# Replacements in a minibinder against cbb3-type cytochrome c oxidase subunit III

The target is subunit III of the cbb3-type cytochrome c oxidase from Catalinimonas alkaloidigena.

Target sequence: MLGACNPNDVEKARYYSEGMYLYEKHCLNCHGDDGRGLGELYPPLVGNDYVAQHKAAVVCGIKWGMAGEIVVDGITYNQPMPGHEELYPLEIAELITYIQNSWGNEADKTSIEEVEAALKTCRNQQ

Starting binder: QSLEEYAVDYARRVIAELRRRSDAKADKLADDLERALRILSYQRDPVARDQQIRLFIGYAARKAQ

Folding the sequences together gives this model.
């Protein structure tokens, strides 16, 4: 925390901290505290670039749920993921920021605007 | 015996059998089942926990084949 005078670093650190809490509450009970998922049931959030490459789909999956087949690192997953309709765009941005900066990963903060744009593309919008 | 106690006992028996095979594939499957039990321990919502228990019984049965 010593070098956190840059406003961008401070905000990313805040997103990371809030995202960690949200992950523990909503995601840990399937993806694990280490993000490795479970066999062919729950895909790993670490060791691949799926979240970075499919960020809009991940945003939509967090909000509304995800069903059907996806392929992560050559493995097919078909277990439905529940939605979290109560999460606001800020909270989804915080979750993705946490995931993308955990377990050896590093990425820029995911912005609220980025999440809002992705949410407009979801097929399961209310 | 509760459904949770049954599921945990069943998974542990499958794990023990897999470990006795002494090969990397069986050990990987046993690791997956141990992880499933650990993941179940994180779930505190009773409805979600029951749903996950039922899913894991089926998962353990597939690994036992």
């Amino acid at each position: 925390m010593l070098g956190a005078c840059n406003p961008n670093d401070v905000e990313k650190a805040r997103y990371y901290s809030e995202g960690m809490y949200l992950y523990e509450k909503h995601c840990l009970n399937c993806h694990g505290d280490d993000g490795r998922g479970l066999g062919e049931l729950y895909p790993p959030l670490v060791g691949n670039d799926y979240v970075a490459q499919h960020k809009a789909a991940v945003v939509c999956g967090i909000k509304w749920g995800m069903a059907g087949e996806i392929v992560v690192d050559g493995i097919t997953y078909n277990q439905p993921m529940p939605g979290h309709e109560e999460l606001y765009p800020l909270e989804i941005a915080e979750l993705i920021t946490y995931i993308q900066n955990s377990w050896g990963n590093e990425a820029d903060k995911t912005s609220i605007e980025e999440v809002e744009a992705a949410l407009k593309t979801c097929r399961n919008q209310q | 015996q509760s459904l949770e106690e049954y599921a945990v006992d069943y998974a542990r028996r499958v794990i023990a059998e897999l470990r006795r095979r002494s090969d990397a594939k069986a050990d990987k499957l046993a690791d997956d089942l141990e992880r499933a039990l650990r993941i179940l321990s994180y779930q505190r919502d009773p409805v979600a926990r029951d749903q996950q228990i039922r899913l894991f019984i089926g998962y353990a049965a597939r690994k036992a084949q």

All structures and outcomes here are computed predictions, and none has been tested by experiment.

1. Q: Binder Ile39, in helix 2, rests against target Cys30 and Leu38; Gln43, in a loop, meets target Asn29; and Leu55, in helix 3, touches target Leu41, Tyr42 and Gln79. Is the I39L, Q43N, L55I mutant predicted to strengthen or weaken binding? A: Predicted to strengthen it, so this becomes the current lead. Leu39 adds a contact with Asn29, Asn43 keeps its partner, and Ile55 loses target Tyr42. These similar side chains may fit more snugly, but no single replacement can take the credit.

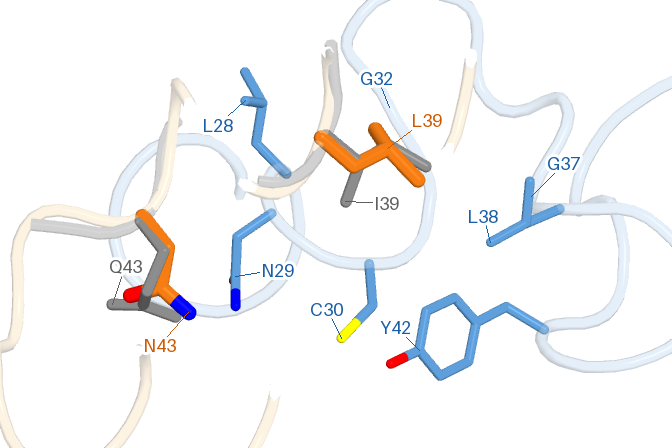
I39L and Q43N near target Asn29, Cys30 and Leu38, with old side chains gray, new ones orange and target residues blue. Throughout, dashed lines are the polar contacts of just the one model drawn; the discussion ignores those that don't recur across predictions.

2. Q: Binder Lys63, in helix 3, forms a salt bridge with target Glu40. Does K63L render the binder less effective in the model? A: No, it is predicted to be more effective, and K63L is carried forward. Leu63 has no lasting contact with the target. The salt bridge appears dispensable, but the contacts do not explain the gain.

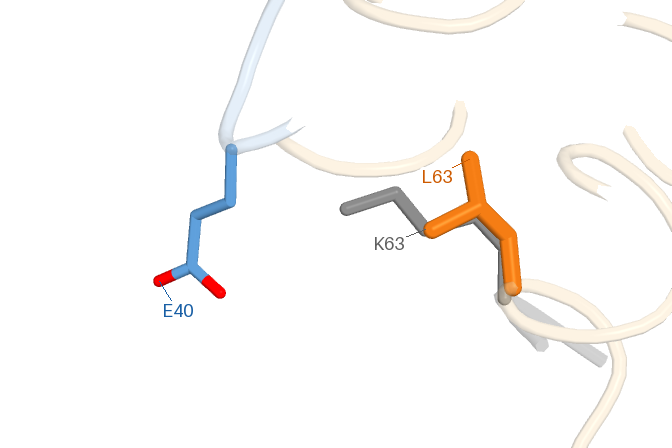
K63L beside target Glu40.

3. Q: Binder Arg35, in helix 2, forms a salt bridge with target Asp34, hydrogen-bonds to the Gly37 backbone and leans on Leu38, close to the like-charged Arg36. Binder Leu39 touches Asn29, Cys30 and Leu38, Asn43 touches Asn29, and Arg62 in helix 3 grazes Leu41. Consider R35E, L39A, N43D and R62K. Do they raise, lower or preserve predicted binding? A: They lower it sharply, leaving no reliable model of the complex. Glutamate could repel Asp34 and alanine offers less packing surface, though their effects cannot be separated here.

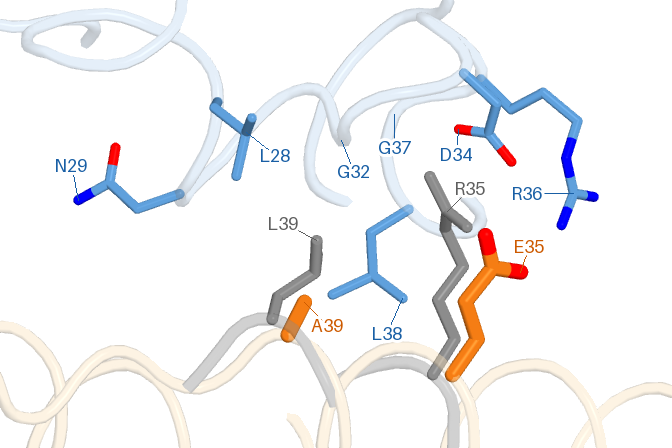
R35E and L39A, overlaid on the earlier pose, near target Asn29, Asp34 and Leu38.

4. Q: Binder Arg35 engages target Asp34, Gly37 and Leu38. Would R35L alone give a better predicted binder than the current lead? A: No, a far worse one, with no dependable placement on the target. Leucine is hydrophobic enough to suit Leu38, but its side chain offers neither charge nor hydrogen bonds. Arginine's polar contacts therefore seem to outweigh any cost of lying near target Arg36.

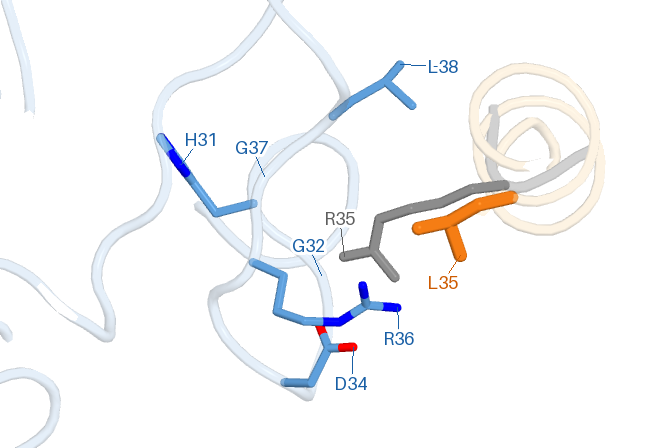
R35L, overlaid on the earlier pose, near target Asp34, Arg36, Gly37 and Leu38.

5. Q: Binder Arg35 pairs with target Asp34, Gln52 in helix 3 hydrogen-bonds to the backbone of target Asn29, and Arg62 brushes Leu41. Which direction does predicted binding move with R35Q, Q52I and R62A? A: Steeply downward, and the model cannot settle on a pose. Glutamine at 35 can donate hydrogen bonds but lacks arginine's charge and reach, while isoleucine at 52 has no side-chain donor. Either loss could contribute.

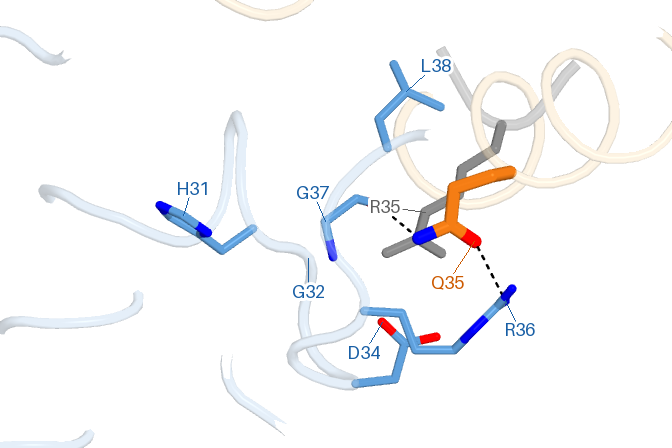
R35Q near target Asp34, Gly37 and Leu38.

6. Q: Binder Asp9 and Glu17 in helix 1, and Ala48 and Ala64 in helix 3, make no persistent target contacts. Weaker or stronger in the prediction: the mutant with D9S, E17S, A48D and A64G? A: Stronger, and all four pass into the current lead. Asp48 gains a hydrogen bond to target Asn29, whose amide suits a carboxylate partner, while the others still make no steady contact. That bond is a plausible cause, although A48D is not tested alone.

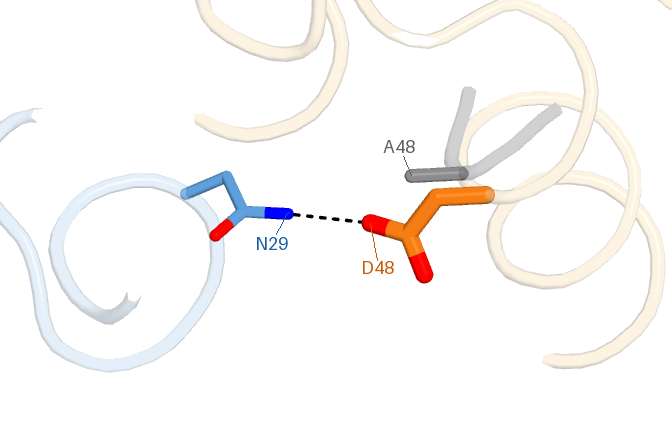
A48D beside target Asn29.

7. Q: Binder Phe56, in helix 3, packs against target Leu38, Leu41 and Tyr42. Arg35 holds target Asp34 and Gly37, and Arg62 skims Leu41. Is the R35M, F56Y, R62L mutant predicted to strengthen or weaken binding? A: Predicted to weaken it greatly, with no credible bound arrangement. Methionine is long and flexible but uncharged, so losing Arg35 may be explanation enough. Tyrosine would also bring a hydroxyl to a largely hydrophobic patch, at an unknown cost.

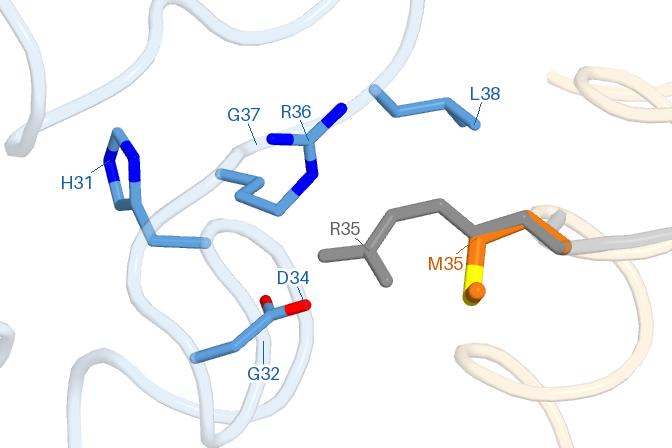
R35M near target Asp34, Gly37 and Leu38.

8. Q: In the current lead, binder Leu39 touches target Asn29 and Leu38, Asp48 hydrogen-bonds to Asn29, and Gln52 bonds to both the Asn29 backbone and target Tyr42. Do L39D, D48E and Q52E render the binder less effective in the model? A: Yes, far less effective, and its position becomes uncertain even with Arg35 present. Aspartate would put a charge against hydrophobic Leu38, and glutamate at 52 lacks glutamine's donor group. Gathering three carboxylates around Asn29 may add to the trouble.

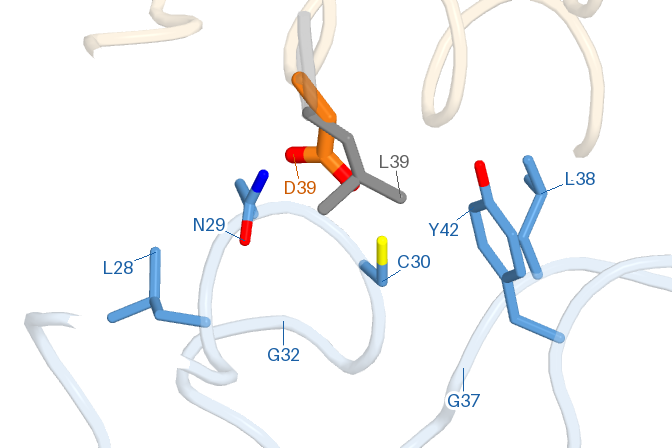
L39D, overlaid on the earlier pose, near target Asn29, Cys30 and Leu38.

9. Q: Binder Asp32, in helix 2, lightly touches target Leu38 and Gly39. Asn43 lies against target Asn29, and Gln52 hydrogen-bonds to Asn29 and Tyr42. Consider D32H, N43D and Q52A. Do they raise, lower or preserve predicted binding? A: They lower it heavily, and no trustworthy complex emerges. Alanine cannot make either of Gln52's bonds, which is one likely factor. The bulkier histidine and the added charge at 43 could also matter.

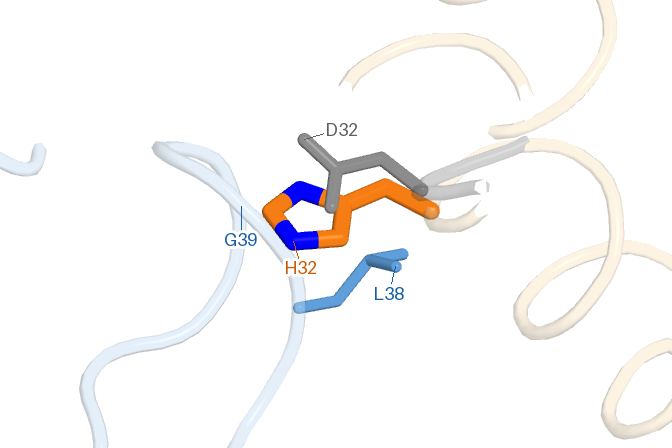
D32H, overlaid on the earlier pose, near target Leu38 and Gly39.

10. Q: Binder Asp27, in helix 2, has no regular partner on the target. Would D27L give a better predicted binder than the current lead? A: No, a roughly equivalent one, so the lead keeps Asp27. Leu27 finds no partner either. Exchanging a charge for a hydrophobic group probably matters little this far from the target.

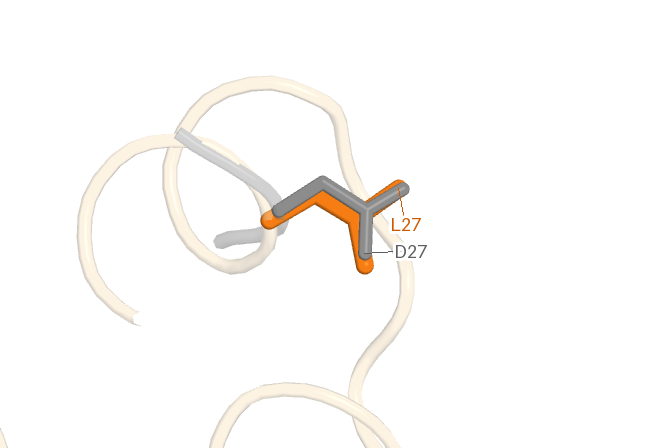
D27L, with no target residue near enough to draw.

11. Q: Binder Ser22, in a loop, has no steady target contact. Leu39 sits against target Asn29 and Leu38, and Gln52 hydrogen-bonds to Asn29 and Tyr42. Which direction does predicted binding move with S22D, L39M and Q52M? A: Downward, so the lead stands. Asp22 stays out of contact, Met39 trades Asn29 for Cys30 while keeping Leu38, and Met52 touches Asn29 but loses both hydrogen bonds. Binder Asn43 gains a hydrogen bond to Asn29, and Arg35 now packs against target Arg36. The methionines seem to preserve enough packing to hold a pose, without making up for Gln52's polar contacts.

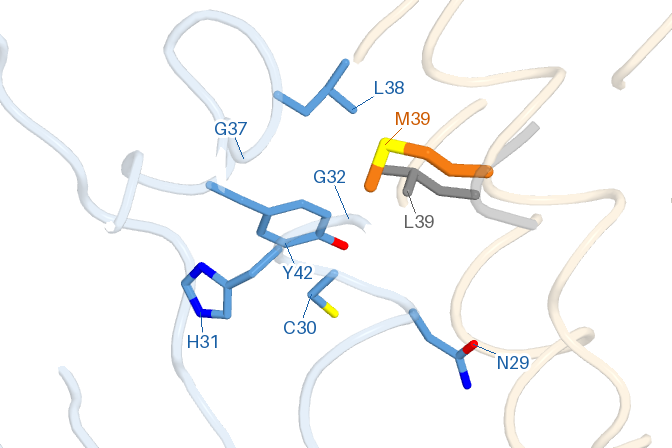
L39M near target Asn29, Cys30 and Leu38.

12. Q: In helix 3, binder Phe56 and Tyr59 both cover target Leu38 and Leu41, with Phe56 also reaching target Tyr42. Gln52 bonds to Asn29 and Tyr42, and Asp32 grazes Leu38 and Gly39. Weaker or stronger in the prediction: the mutant with D32F, Q52S, F56Y and Y59I? A: Much weaker, with no convincing pose. Serine is probably too short for Gln52's bonds, and isoleucine lacks the broad ring that covers the leucines. The blame cannot be divided among the four replacements.

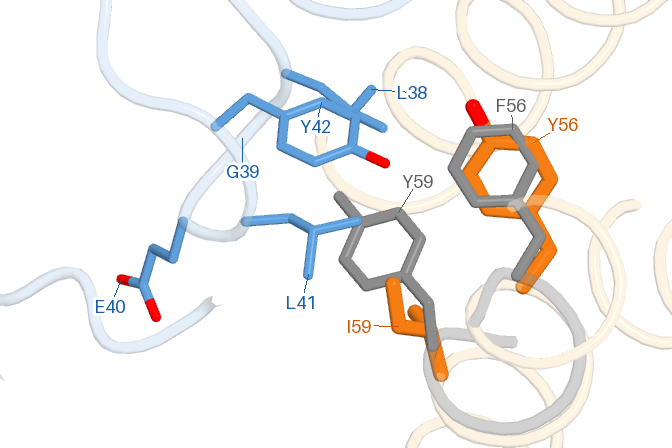
Y59I and F56Y, overlaid on the earlier pose, near target Leu38, Leu41 and Tyr42.

13. Q: Binder Arg35 pairs with target Asp34, Phe56 and Tyr59 lie over Leu38 and Leu41, and Arg62 just reaches Leu41. Is the R35M, F56Y, Y59T, R62L mutant predicted to strengthen or weaken binding? A: Predicted to weaken it severely, leaving the complex unresolved. This is mutant 7 plus Y59T. Threonine would cover less of the leucines, but the other three replacements already lose the pose, so little can be learned about position 59.

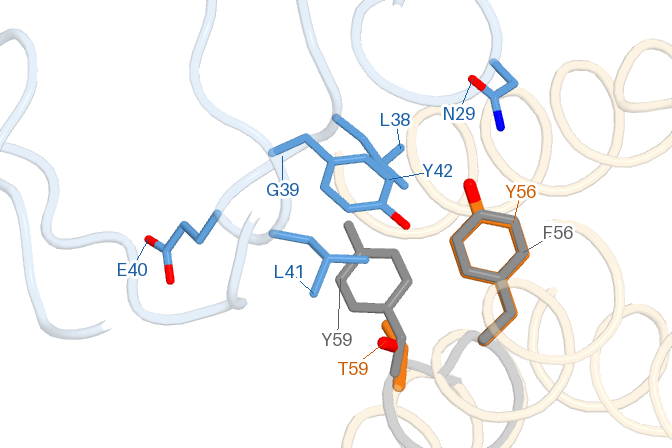
Y59T and F56Y, overlaid on the earlier pose, near target Leu38, Leu41 and Tyr42.

14. Q: Binder Arg35 engages target Asp34 and Gly37, and neighboring Ala36 touches Leu38. Binder Ile55 meets target Leu41 and Gln79, while Phe56 meets Leu38, Leu41 and Tyr42. Do R35H, A36F, I55Q and F56V render the binder less effective in the model? A: Yes, drastically, and it cannot be placed with confidence. Histidine is shorter than arginine and mostly neutral. Phenylalanine at 36 may crowd Leu38, while glutamine and valine would likely thin the hydrophobic packing from helix 3.

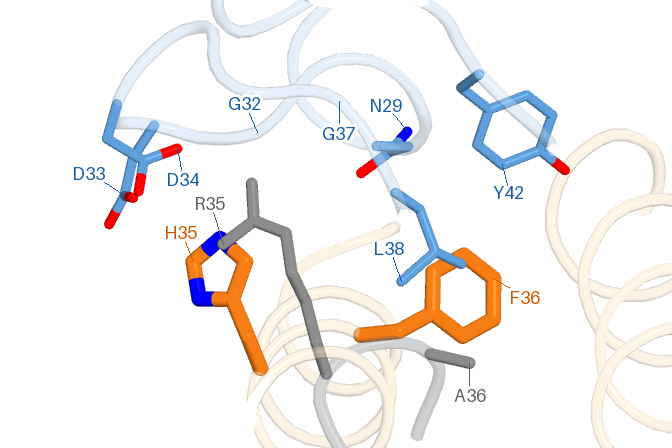
R35H and A36F near target Asp34, Gly37 and Leu38.

15. Q: Binder Arg35 forms its salt bridge with target Asp34, Ile55 touches Leu41 and Gln79, and Tyr59 touches Leu38 and Leu41. Consider R35Q, I55L and Y59W. Do they raise, lower or preserve predicted binding? A: They lower it a great deal, and no well-defined pose remains. Leucine at 55 is compatible with the starting interface, so suspicion falls mainly on the missing arginine. Whether the larger tryptophan fits is unresolved.

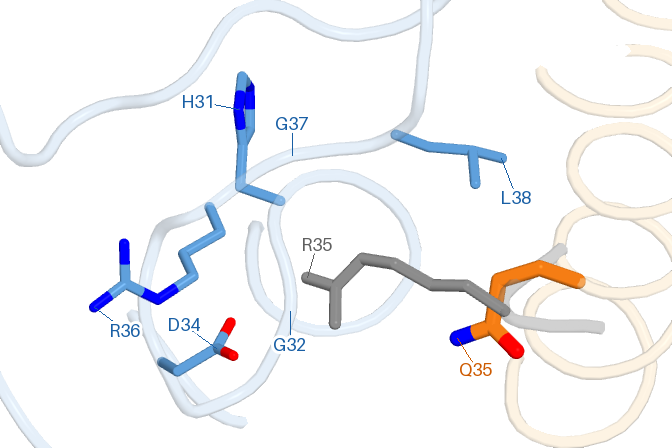
R35Q beside target Asp34, Arg36, Gly37 and Leu38.

16. Q: Binder Arg35 holds target Asp34 and Gly37, Tyr59 lies across Leu38 and Leu41, and Arg62 brushes Leu41. Would R35Y, Y59Q and R62Y give a better predicted binder than the current lead? A: No, a much worse one, without a reliable bound structure. Tyrosine at 35 can donate a hydrogen bond but cannot form the salt bridge. Polar glutamine at 59 is probably also a poorer partner for two leucines.

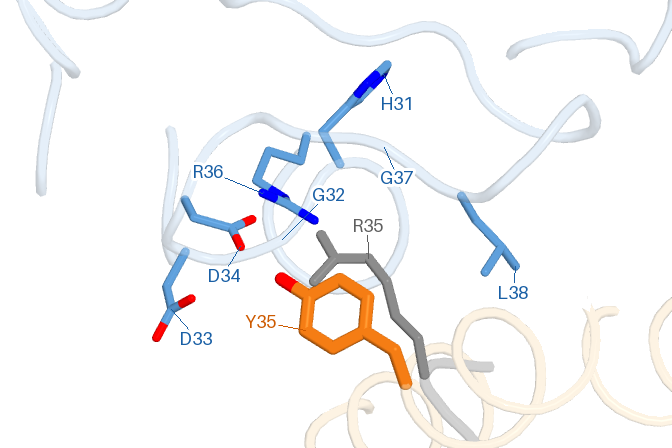
R35Y, overlaid on the earlier pose, near target Asp34, Gly37 and Leu38.

17. Q: Binder Asp32, Ala36 and Leu39 all border target Leu38, Asp32 only faintly. Leu39 also meets target Asn29, and Gln52 bonds to Asn29 and Tyr42. Which direction does predicted binding move with D32E, A36M, L39Q and Q52E? A: Far downward, with the pose again in doubt. Larger or more polar side chains may disturb the fit around Leu38, and Glu52 removes a hydrogen-bond donor, as in mutant 8.

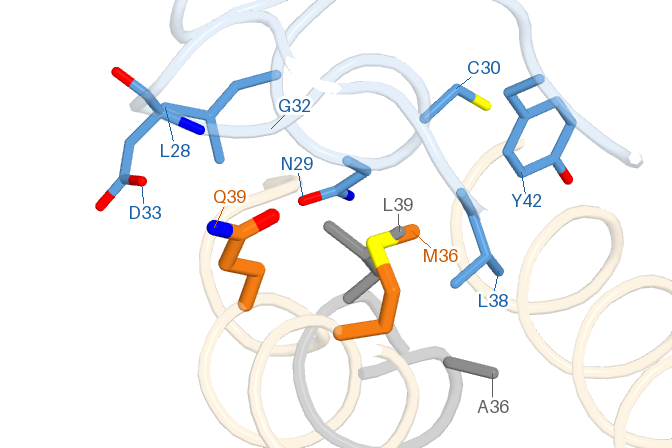
L39Q and A36M near target Asn29, Cys30 and Leu38.

The best design overall is mutant 6, which carries D9S, E17S, I39L, Q43N, A48D, L55I, K63L and A64G. It is predicted to bind far better than the starting design, through a confidently modelled interface.

Final binder: QSLEEYAVSYARRVIASLRRRSDAKADKLADDLERALRLLSYNRDPVDRDQQIRIFIGYAARLGQ

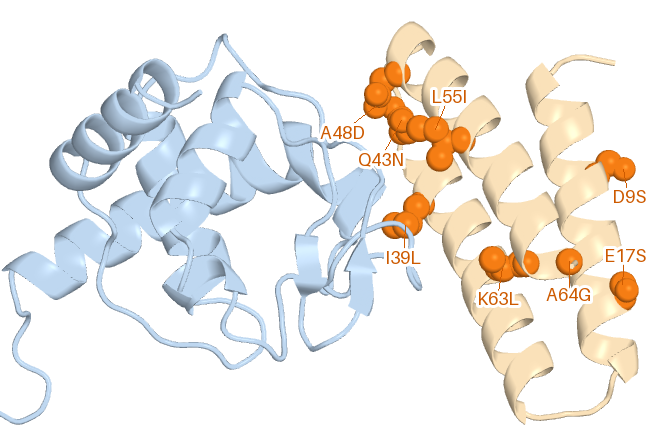
The final complex, with the target pale blue, the binder pale orange and side chains that differ from the start as orange spheres.

The predictions most clearly favor arginine at binder position 35, whose long, positive side chain links target Asp34 and the Gly37 backbone. Every mutant lacking it loses its pose, including the single replacement R35L.

Over target Leu38 and Leu41, they favor hydrophobic cover: small Ala36, aliphatic Leu39 and Ile55, and aromatic Phe56 and Tyr59. Around target Asn29, they favor hydrogen bonds from Gln52 and Asp48, with Asn43 alongside and binder Tyr42 against target Leu28. These preferences are less certain because they come from combined replacements or, for binder Tyr42, from the structure alone.

The predictions argue against replacing Arg35 or Gln52, putting polar groups at 39, enlarging 36, or giving up the rings at 56 and 59. They see no need for a salt bridge to target Glu40, and prefer leucine to lysine at binder position 63.